# Designing an antibody Fv against LSm8

The target is U6 snRNA-associated Sm-like protein LSm8, from Amniota: MTKCFLNEISGTVAVITSDGRMIVGTLKGFDQTINLILDESHERVFSSSQGVEQVVLGLYIVRGDNVAVIGEIDEETDSALDLGNIRAEPLNSVVH

The starting Fv, numbered sequentially along each chain, is: VH: EVQLVESGAEVKKPGSSVKVSCMASGGSSSLYFTSWVRQAPGQGLEWMGGIIATFDYLNYAQKFQGRVTITADASTSTVYMELSSLRSEDTAVYYCARGLDGGDDSYSLLILGVWGQGTTVTVSS VL: QSALTQPASLSGSPGQSITISCSGSSSNSGGKMLSSWYQQHPGKAPKLIIYDNNKRPSGVSDRLSGSKSGTTASLTISGLQAEDEADYYCSSVLGSSSFVFGGGTKLTVL

Structure prediction before any mutation:
């Protein structure tokens, strides 16, 4: 199922890692263990006291065993977000 | 530990082409972005482009677009860089370099953690 | 299109600390950029010494440290030794799959 979903993605994805990071980028490829290659990527860093900080990552790999959630971004909805006004607690790490 | 071994020095005439090889030993990941970086005598570092062979992902620096071709042979773990229409200003040391693979669960492929020894290419008339 | 500016040369005496600056333009997208540092001795390939602003690869001395404030990255070498005499390059990831090197700083230990 995950490989079928990834094959249909032609644009921007959001990845939640097991260590609680949110990484947004263009999905350029993936392998059989669901390692992801993201281009033009950035991390979105959440805090309760400040708006979302964006950290430029560029060409970035997320290892398959670190992927907790992956979803396609609706670019129209996402571009309308005011990241500077979003407050949220950082995600907790997931330990196996 | 991963090592990158490049082919030997080359002396070329203007207008010709050169093809430099970069063979990886050690390591097992096929997800490396292998970059080519050159350095003319007394000058700084200049990124030329890179490849992820398993995804057919190629990216060339704009300056070299049309003159550089980067290819890979997965069976020998070797990446090649070919620069055509050589000029005297292409005299440089040509390095291959790979992204950092430090065991992290996620990492940037644009942080050049492993470097080859360099290949000197001399273009002389 | 962003350029990374480093001083062309710096010098220091053994035992001193020295800081090499790397100044760049900020992105119009508002994203923060991460910096890396490379050390190159004469006739040798560059070696990664700092990545993600302040992380050291295994085997790099803790006398070398990195930081970033605003758009300026800094490499600090404490307890300067003769083997620190080298060229130092900063780099930063642009928002694409490409990146840029600074012009380099020649460090002389007198």
């Amino acid at each position: 199922m995950t490989k079928c979903f990834l094959n249909e993605i032609s644009g921007t994805v959001a990845v939640i890692t097991s260590d609680g990071r949110m990484i947004v980028g263009t999905l350029k490829g993936f392998d059989q263990t669901i390692n992801l290659i993201l281009d033009e990527s950035h991390e979105r860093v959440f805090s309760s006291s400040q708006g979302v900080e964006q950290v430029v990552l560029g060409l970035y790999i997320v290892r398959g065993d670190n992927v907790a959630v992956i979803g396609e971004i609706d670019e129209e909805t996402d571009s309308a977000l005011d990241l500077g006004n979003i407050r949220a607690e950082p995600l907790n790490s997931v330990v196996h | 530990e991963v090592q990158l071994v490049e082919s030997g020095a080359e002396v070329k005439k203007p207008g010709s082409s050169v093809k430099v090889s970069c063979m990886a030993s050690g390591g097992s990941s096929s997800l490396y972005f292998t970059s080519w970086v050159r350095q003319a005598p007394g000058q700084g570092l200049e990124w030329m482009g890179g490849i992820i062979a398993t995804f057919d992902y190629l990216n060339y620096a704009q300056k070299f677009q049309g003159r550089v071709t980067i290819t890979a042979d997965a069976s020998t773990s070797t990446v090649y860089m070919e620069l055509s229409s050589l000029r005297s200003e292409d005299t440089a040391v040509y390095y291959c370099a790979r992204g950092l693979d430090g065991g992290d669960d996620s990492y940037s492929l644009l942080i050049l953690g492993v470097w080859g020894q360099g290949t000197t290419v001399t273009v002389s008339s | 299109q962003s350029a990374l500016t480093q001083p062309a040369s710096l010098s220091g005496s053994p035992g001193q600390s020295i800081t090499i600056s790397c100044s760049g333009s900020s992105s119009n997208s508002g994203g923060k950029m991460l910096s890396s540092w490379y050390q190159q001795h004469p006739g040798k390939a560059p070696k990664l010494i700092i990545y993600d602003n302040n992380k050291r690869p295994s085997g790099v001395s803790d006398r070398l440290s990195g930081s970033k404030s605003g758009t300026t990255a800094s490499l600090t070498i404490s307890g300067l030794q003769a083997e620190d005499e080298a060229d130092y390059y900063c780099s930063s990831v642009l928002g694409s799959s490409s990146f840029v090197f600074g012009g380099g700083t020649k460090l002389t230990v007198l």

All structures and binding outcomes here come from prediction, not measurement.

Trial 1. The mutations are heavy-chain phenylalanine 33 to tyrosine, heavy-chain leucine 110 to isoleucine and light-chain leucine 94 to phenylalanine. Phe33, in CDR-H1, rests on target Leu59; Leu110, in CDR-H3, meets target Gly58 and Leu59; Leu94, in CDR-L3, has no lasting contact. With these mutations, the binder is predicted to grip the target about the same, so the starting design remains the baseline. Tyr33 keeps a ring against Leu59, while Ile110 and Phe94 make no stable contact. New heavy-chain packing near the target's N-terminus may offset the loss at 110.

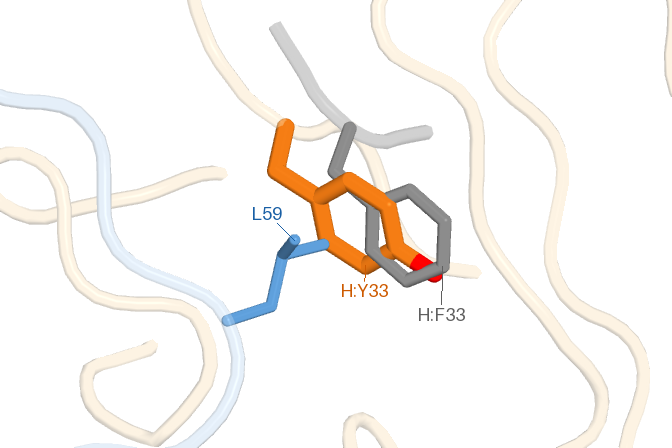
Heavy-chain phenylalanine 33 to tyrosine beside target Leu59, with the old side chain gray, the new one orange and the target blue. Here and below, any dashes link polar atoms that lie close in one sampled model; the text counts only contacts that most of the models share.

Trial 2. Heavy-chain aspartate 104 goes to asparagine, heavy-chain tyrosine 107 to glutamate and light-chain serine 96 to lysine. Asp104 grazes target Arg63, and Ser96 brushes target Glu40 and nearby residues. Tyr107 lies against target Ile61 and Arg63, hydrogen-bonding backbone to backbone with Ile61. The binder is expected to bind just as tightly, and the baseline stands. Asn104 loses touch, Lys96 meets Glu40, and Glu107 keeps the backbone bond, which probably matters more than the ring.

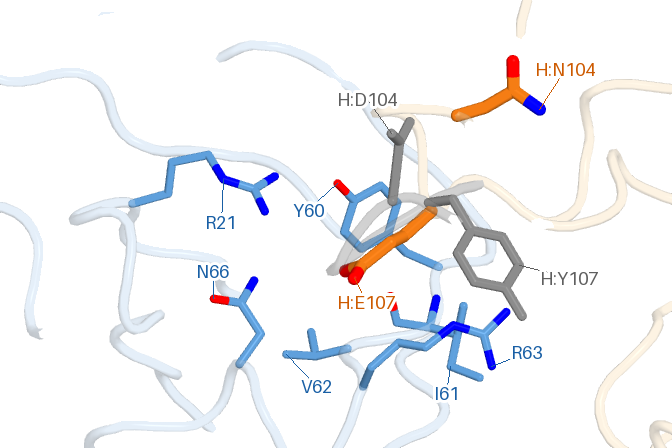
Heavy-chain tyrosine 107 to glutamate and aspartate 104 to asparagine, with target Tyr60, Ile61 and Arg63.

Trial 3. This trial combines heavy-chain leucine 31 to methionine, heavy-chain phenylalanine 55 to alanine and light-chain leucine 34 to glutamate. Leu31 contacts target Asn35 and Ile61; Phe55, in CDR-H2, covers target Gly29 through Asp31 and Ile37; Leu34, in CDR-L1, touches target Val55. According to the structural model, the set decreases binding, so it is dropped. Met31 shifts toward target Phe30, Asp31 and Ile37, while Ala55 and Glu34 scarcely reach the target. Lost hydrophobic packing is a likely cause, though no mutation is isolated.

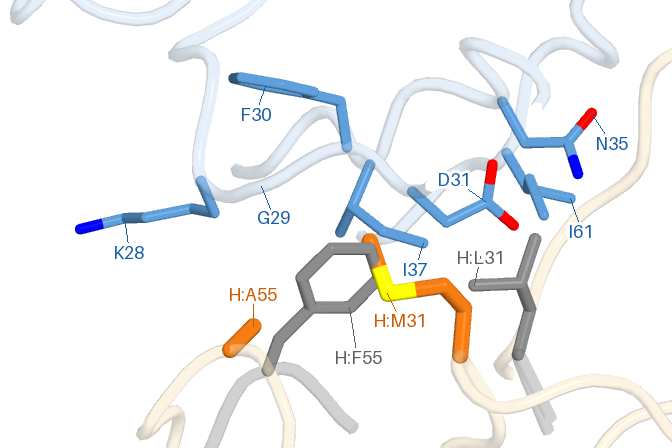
Heavy-chain leucine 31 to methionine and phenylalanine 55 to alanine, with target Phe30, Asp31 and Ile37.

Trial 4. Heavy-chain leucine 110 to arginine accompanies light-chain leucine 94 to isoleucine and serine 97 to aspartate. Leu110 and Ser97 both touch target Leu59, while Leu94 is free. The modelled grip is about the same, and the baseline is unchanged. Ile94 stays free, Arg110 only skims target Leu57 and Tyr60, and Asp97 sits near the like-charged target Asp39. The contacts do not explain why this costs so little.

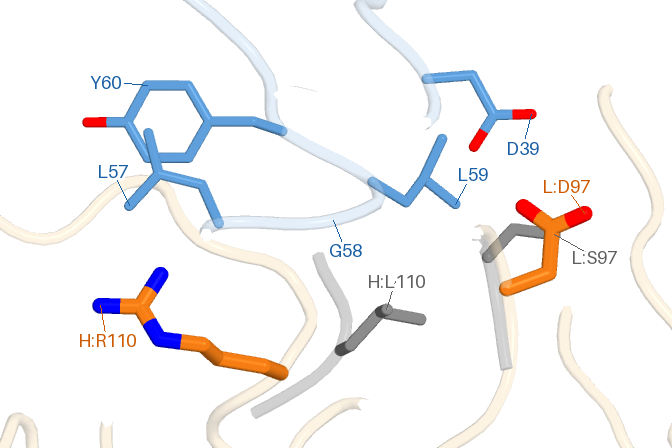
Heavy-chain leucine 110 to arginine and light-chain serine 97 to aspartate, with target Asp39 and Leu59.

Trial 5. The heavy chain takes threonine 34 to tyrosine, serine 106 to aspartate and serine 108 to arginine. Thr34 makes no lasting contact. Both serines lie against target Tyr60, and Ser106 also meets target Val62 and hydrogen-bonds to Tyr60 and Asn66. The binder is expected to bind just as tightly, so none is kept. Tyr34 remains out of contact, Arg108 stays on Tyr60, and Asp106 forms a salt bridge with target Arg21. The cost of stripping water from the charges may cancel that gain.

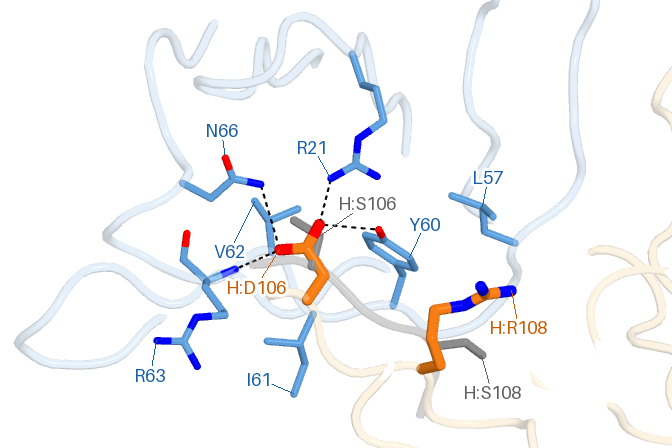
Heavy-chain serine 106 to aspartate and serine 108 to arginine, with target Arg21, Tyr60 and Asn66.

Trial 6. The only mutation is heavy-chain tyrosine 107 to lysine, replacing the ring that lies against target Ile61 and Arg63. In the model, this leaves binding unaffected, and the baseline stays. Lys107 loses the packing but holds the backbone bond to Ile61. Since either charge is tolerated, this position appears to work through its main chain.

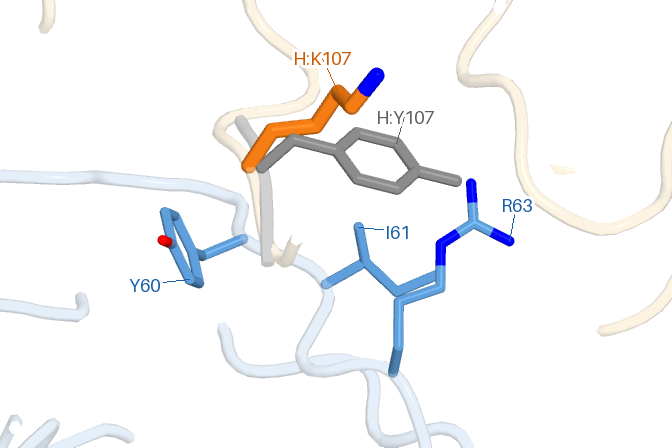
Heavy-chain tyrosine 107 to lysine, with target Tyr60, Ile61 and Arg63.

Trial 7. The mutation is light-chain glycine 95 to arginine, in CDR-L3, where the glycine only brushes target Glu40, Ser41 and Val56. With it, the binder is predicted to grip the target better, and this design becomes the baseline. Arg95 lies against target His42 and hydrogen-bonds to His42 and Gln54, while light-chain Ser97 gains bonds to target Asp39 and the Glu40 backbone. The benefit may come from these contacts, or from replacing a flexible glycine and steadying the loop.

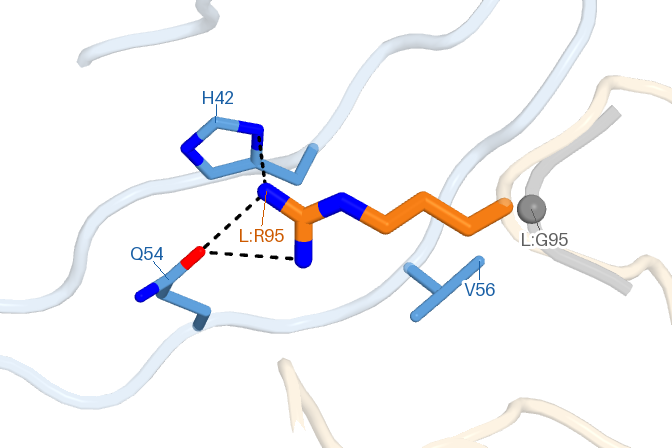
Light-chain glycine 95 to arginine, with target His42, Gln54 and Val56.

Trial 8. Next is heavy-chain tyrosine 107 to leucine. In the current baseline, the tyrosine touches target Ile61 and bonds to its backbone. Binding is expected to be just as tight, so tyrosine stays. Leu107 gives up the packing and keeps the bond, again suggesting that the side chain contributes little.

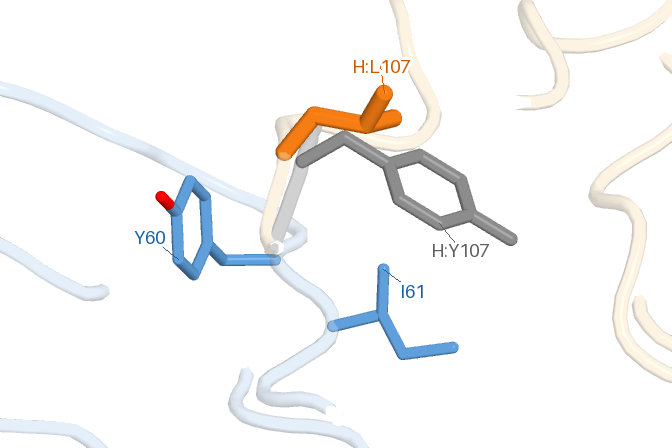
Heavy-chain tyrosine 107 to leucine, with target Tyr60 and Ile61.

Trial 9. Heavy-chain serine 106 to asparagine alters a residue that now hydrogen-bonds to target Tyr60 and the Arg63 backbone. The structural model shows binding unaffected, and the mutation is not kept. Asn106 retains the Arg63 bond and adds packing on target Val62 but loses the Tyr60 bond, plausibly an even trade.

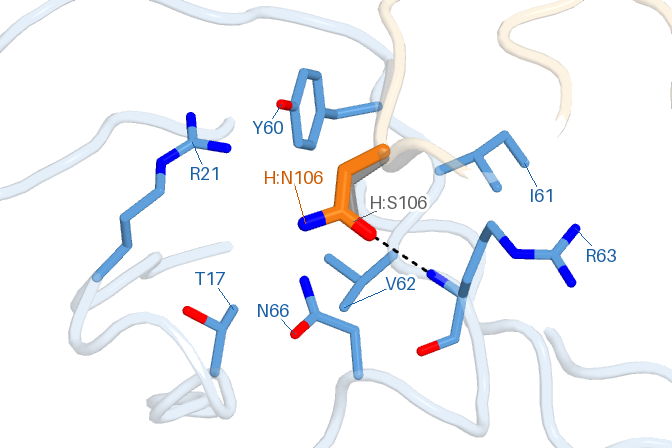
Heavy-chain serine 106 to asparagine, with target Tyr60, Val62 and Arg63.

Trial 10. The mutation is light-chain lysine 32 to arginine, in CDR-L1. Lys32 forms a salt bridge with target Glu53 and backbone bonds with target Gln54 and Val56. The predicted grip is about the same, so lysine remains. Arg32 preserves all of these and also touches target Val55. Either positive side chain seems to suit the glutamate.

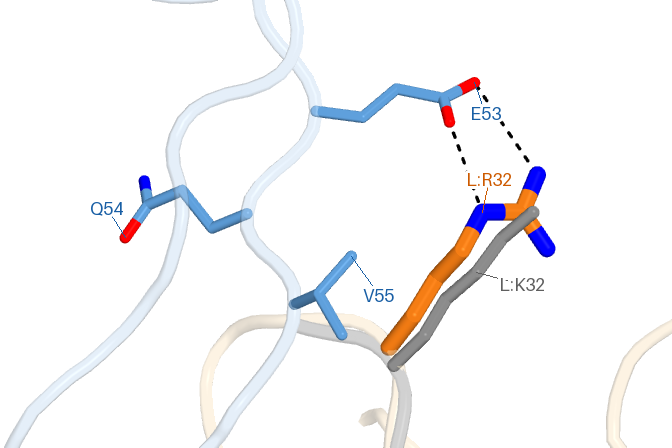
Light-chain lysine 32 to arginine, with target Glu53, Gln54 and Val55.

Trial 11. Heavy-chain serine 106 to aspartate and tyrosine 107 to leucine join light-chain arginine 95 to glycine. Ser106 bonds to target Tyr60 and Arg63, Tyr107 to Ile61, and Arg95 to His42 and Gln54. The binder is expected to bind less tightly, and the baseline holds. Asp106 bridges to target Arg21 and Leu107 keeps its backbone bond, but Gly95 loses the arginine's bonds, and light-chain Ser97 loses its bonds to the target backbone. Glycine is the likeliest cause, since it reverses trial 7 and the other mutations were tolerated earlier.

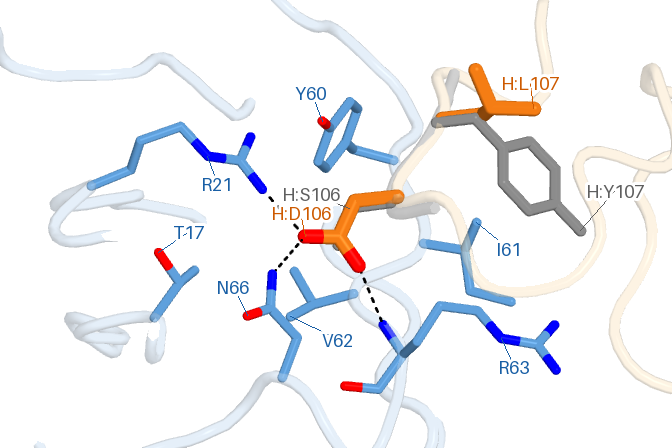
Heavy-chain serine 106 to aspartate and tyrosine 107 to leucine, with target Arg21, Tyr60 and Ile61.

Trial 12. Light-chain glycine 30 to aspartate changes a CDR-L1 position with no lasting target contact. According to the model, binding is unaffected, so glycine stays. Asp30 just grazes target Gln54, probably too peripherally to matter.

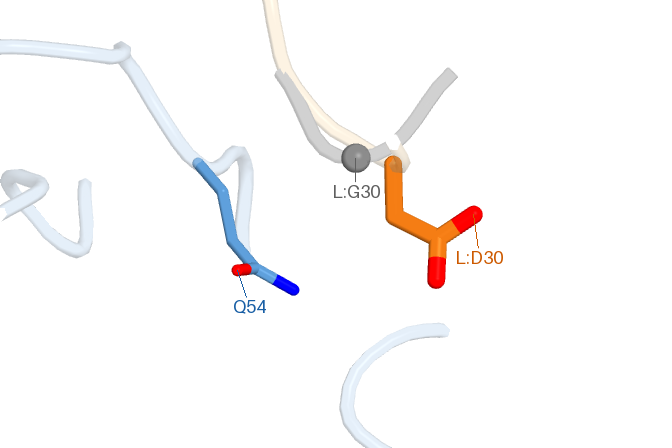
Light-chain glycine 30 to aspartate, with target Gln54.

Trial 13. Heavy-chain serine 108 to lysine comes with light-chain leucine 94 to aspartate and arginine 95 to serine. Ser108 rests on target Tyr60 and bonds to the Leu59 backbone, Leu94 brushes target Val56 and Gly58, and Arg95 holds target His42 and Gln54. This binder is predicted to grip far worse and is discarded. Lys108 loses contact, Asp94 and Ser95 only skim the target, and heavy-chain Ser106 and Tyr107 lose their bonds to Tyr60 and Ile61. CDR-H3 seems to loosen from the target strand, although the responsible mutation is uncertain.

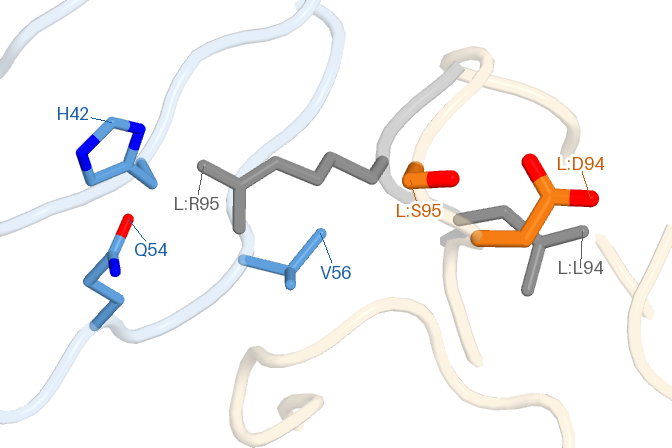
Light-chain arginine 95 to serine and leucine 94 to aspartate, with target His42, Gln54 and Val56.

Trial 14. The mutations are heavy-chain phenylalanine 55 to leucine, heavy-chain leucine 110 to phenylalanine and light-chain glycine 30 to arginine. Phe55 touches target Ile37, Leu110 touches target Leu59, and Gly30 is free. The binder is expected to bind less tightly, so the set is dropped. Leu55 and Phe110 keep those partners, Arg30 grazes target Gln54, and light-chain Ser97 stops packing against Leu59. The contacts give no clear explanation, though trial 3 also removed the ring at 55.

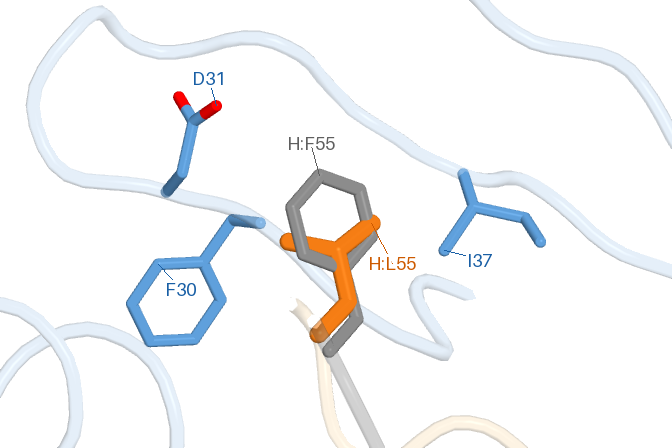
Heavy-chain phenylalanine 55 to leucine, with the old binder laid onto the new pose beside target Phe30, Asp31 and Ile37.

Trial 15. Light-chain arginine 95 to serine now appears alone, replacing the side chain bonded to target His42 and Gln54. In the structural model, binding is unaffected, and the baseline keeps arginine. Ser95 only brushes target Glu40 and Val56, so the arginine's bonds appear dispensable. The large loss in trial 13 therefore probably needs at least one of the other mutations.

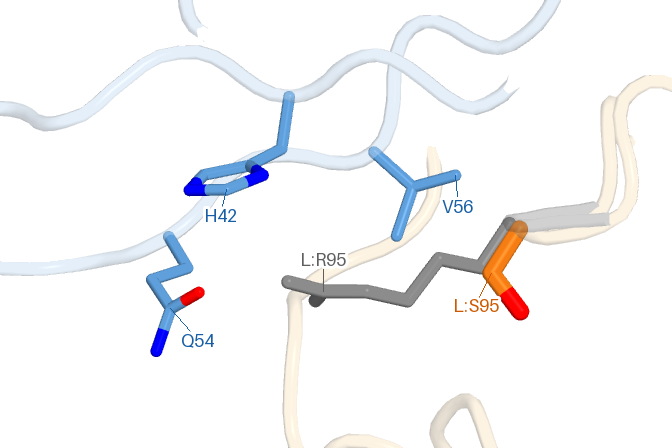
Light-chain arginine 95 to serine, with target His42, Gln54 and Val56.

Trial 16. Heavy-chain tyrosine 107 to phenylalanine removes the hydroxyl from the ring beside target Ile61. The modelled grip is about the same, and tyrosine is retained. Phe107 keeps both the packing and the backbone bond, so the hydroxyl seems unnecessary.

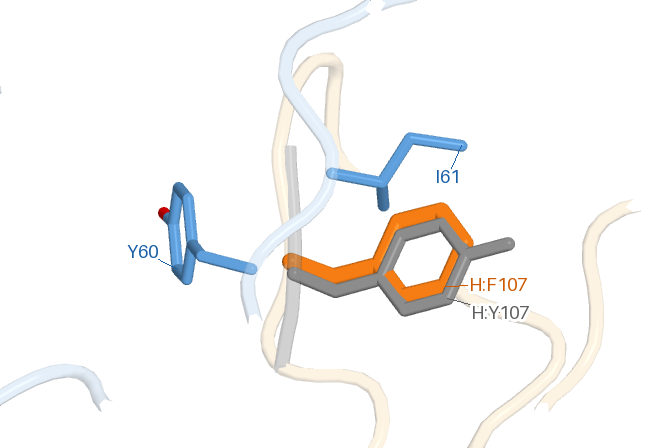
Heavy-chain tyrosine 107 to phenylalanine, with target Tyr60 and Ile61.

Trial 17. Light-chain arginine 95 to lysine keeps a positive charge on the residue that reaches target His42 and Gln54. The binder is expected to bind just as tightly, leaving the baseline in place. Like serine, Lys95 makes neither hydrogen bond. Only glycine fares worse in the predictions, which suggests that this position acts by restraining the loop.

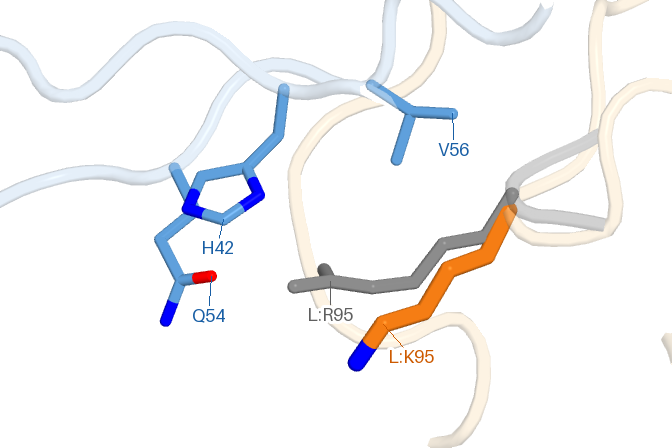
Light-chain arginine 95 to lysine, with target His42, Gln54 and Val56.

Trial 18. The heavy chain takes leucine 31 to phenylalanine, aspartate 105 to proline and serine 106 to aspartate. In the baseline, Leu31 touches target Asp31, Asp105 grazes target Arg63, and Ser106 bonds to target Tyr60 and Arg63. According to the structural model, the set increases binding, and it becomes the baseline. Phe31 spreads across target Asp31, Asn35, Ile37 and Ile61. Pro105 bonds backbone to backbone with Arg63 and rests on target Asn66. Asp106 bridges to target Arg21 and hydrogen-bonds to Tyr60 and Asn66, while heavy-chain Asp101 gains a salt bridge with Arg63. Broader packing and a stiffer CDR-H3 may both help, but no mutation is isolated, and Asp106 came with no gain in earlier combinations.

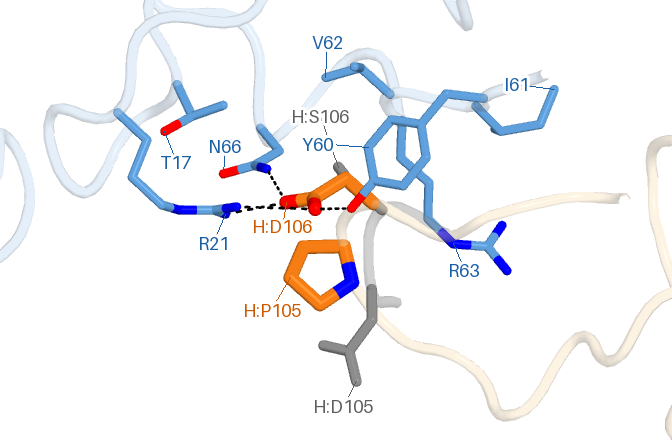
Heavy-chain serine 106 to aspartate and aspartate 105 to proline, with target Arg21, Tyr60, Arg63 and Asn66.

The best design carries heavy-chain Phe31, Pro105 and Asp106 with light-chain Arg95. It is predicted to bind far better than the starting design, with a confidently modelled interface.

Its sequence is: VH: EVQLVESGAEVKKPGSSVKVSCMASGGSSSFYFTSWVRQAPGQGLEWMGGIIATFDYLNYAQKFQGRVTITADASTSTVYMELSSLRSEDTAVYYCARGLDGGDPDYSLLILGVWGQGTTVTVSS VL: QSALTQPASLSGSPGQSITISCSGSSSNSGGKMLSSWYQQHPGKAPKLIIYDNNKRPSGVSDRLSGSKSGTTASLTISGLQAEDEADYYCSSVLRSSSFVFGGGTKLTVL

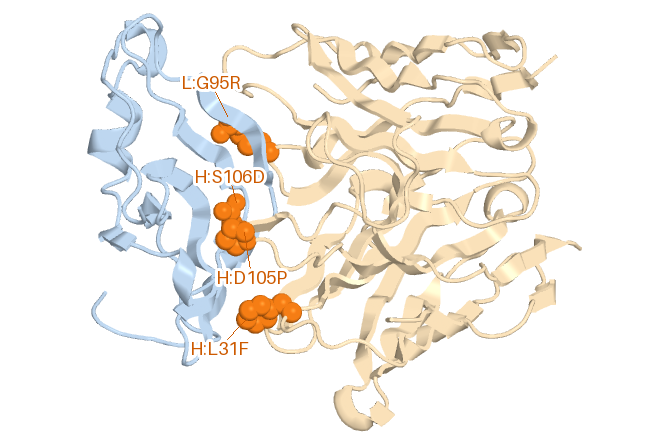
The final complex, with the target pale blue, the binder pale orange and the side chains that differ from the start as orange spheres.

The predictions favor a binder whose CDR-H3 runs along the target from Leu59 to Arg63, with backbone hydrogen bonds from heavy-chain positions 105, 107 and 109. Position 107 accepts aromatic, aliphatic and charged side chains. Proline at 105 and aspartate at 106, facing target Arg21, are favored as a set with phenylalanine at 31. Around target Ile37, Leu59 and Ile61, the preferred design places hydrophobic or aromatic side chains at heavy-chain 31, 33, 52, 57 and 109, with Phe55 alongside.

On the light chain, the predictions favor lysine or arginine at 32 opposite target Glu53, and keep Leu34 against target Val55. At 95, arginine, lysine and serine all serve, and glycine is best avoided. Combinations that remove heavy-chain Phe55 also warrant caution, as does heavy-chain Lys108 with light-chain Asp94 and Ser95, where the largest predicted loss coincides with CDR-H3 losing hydrogen bonds to the target strand.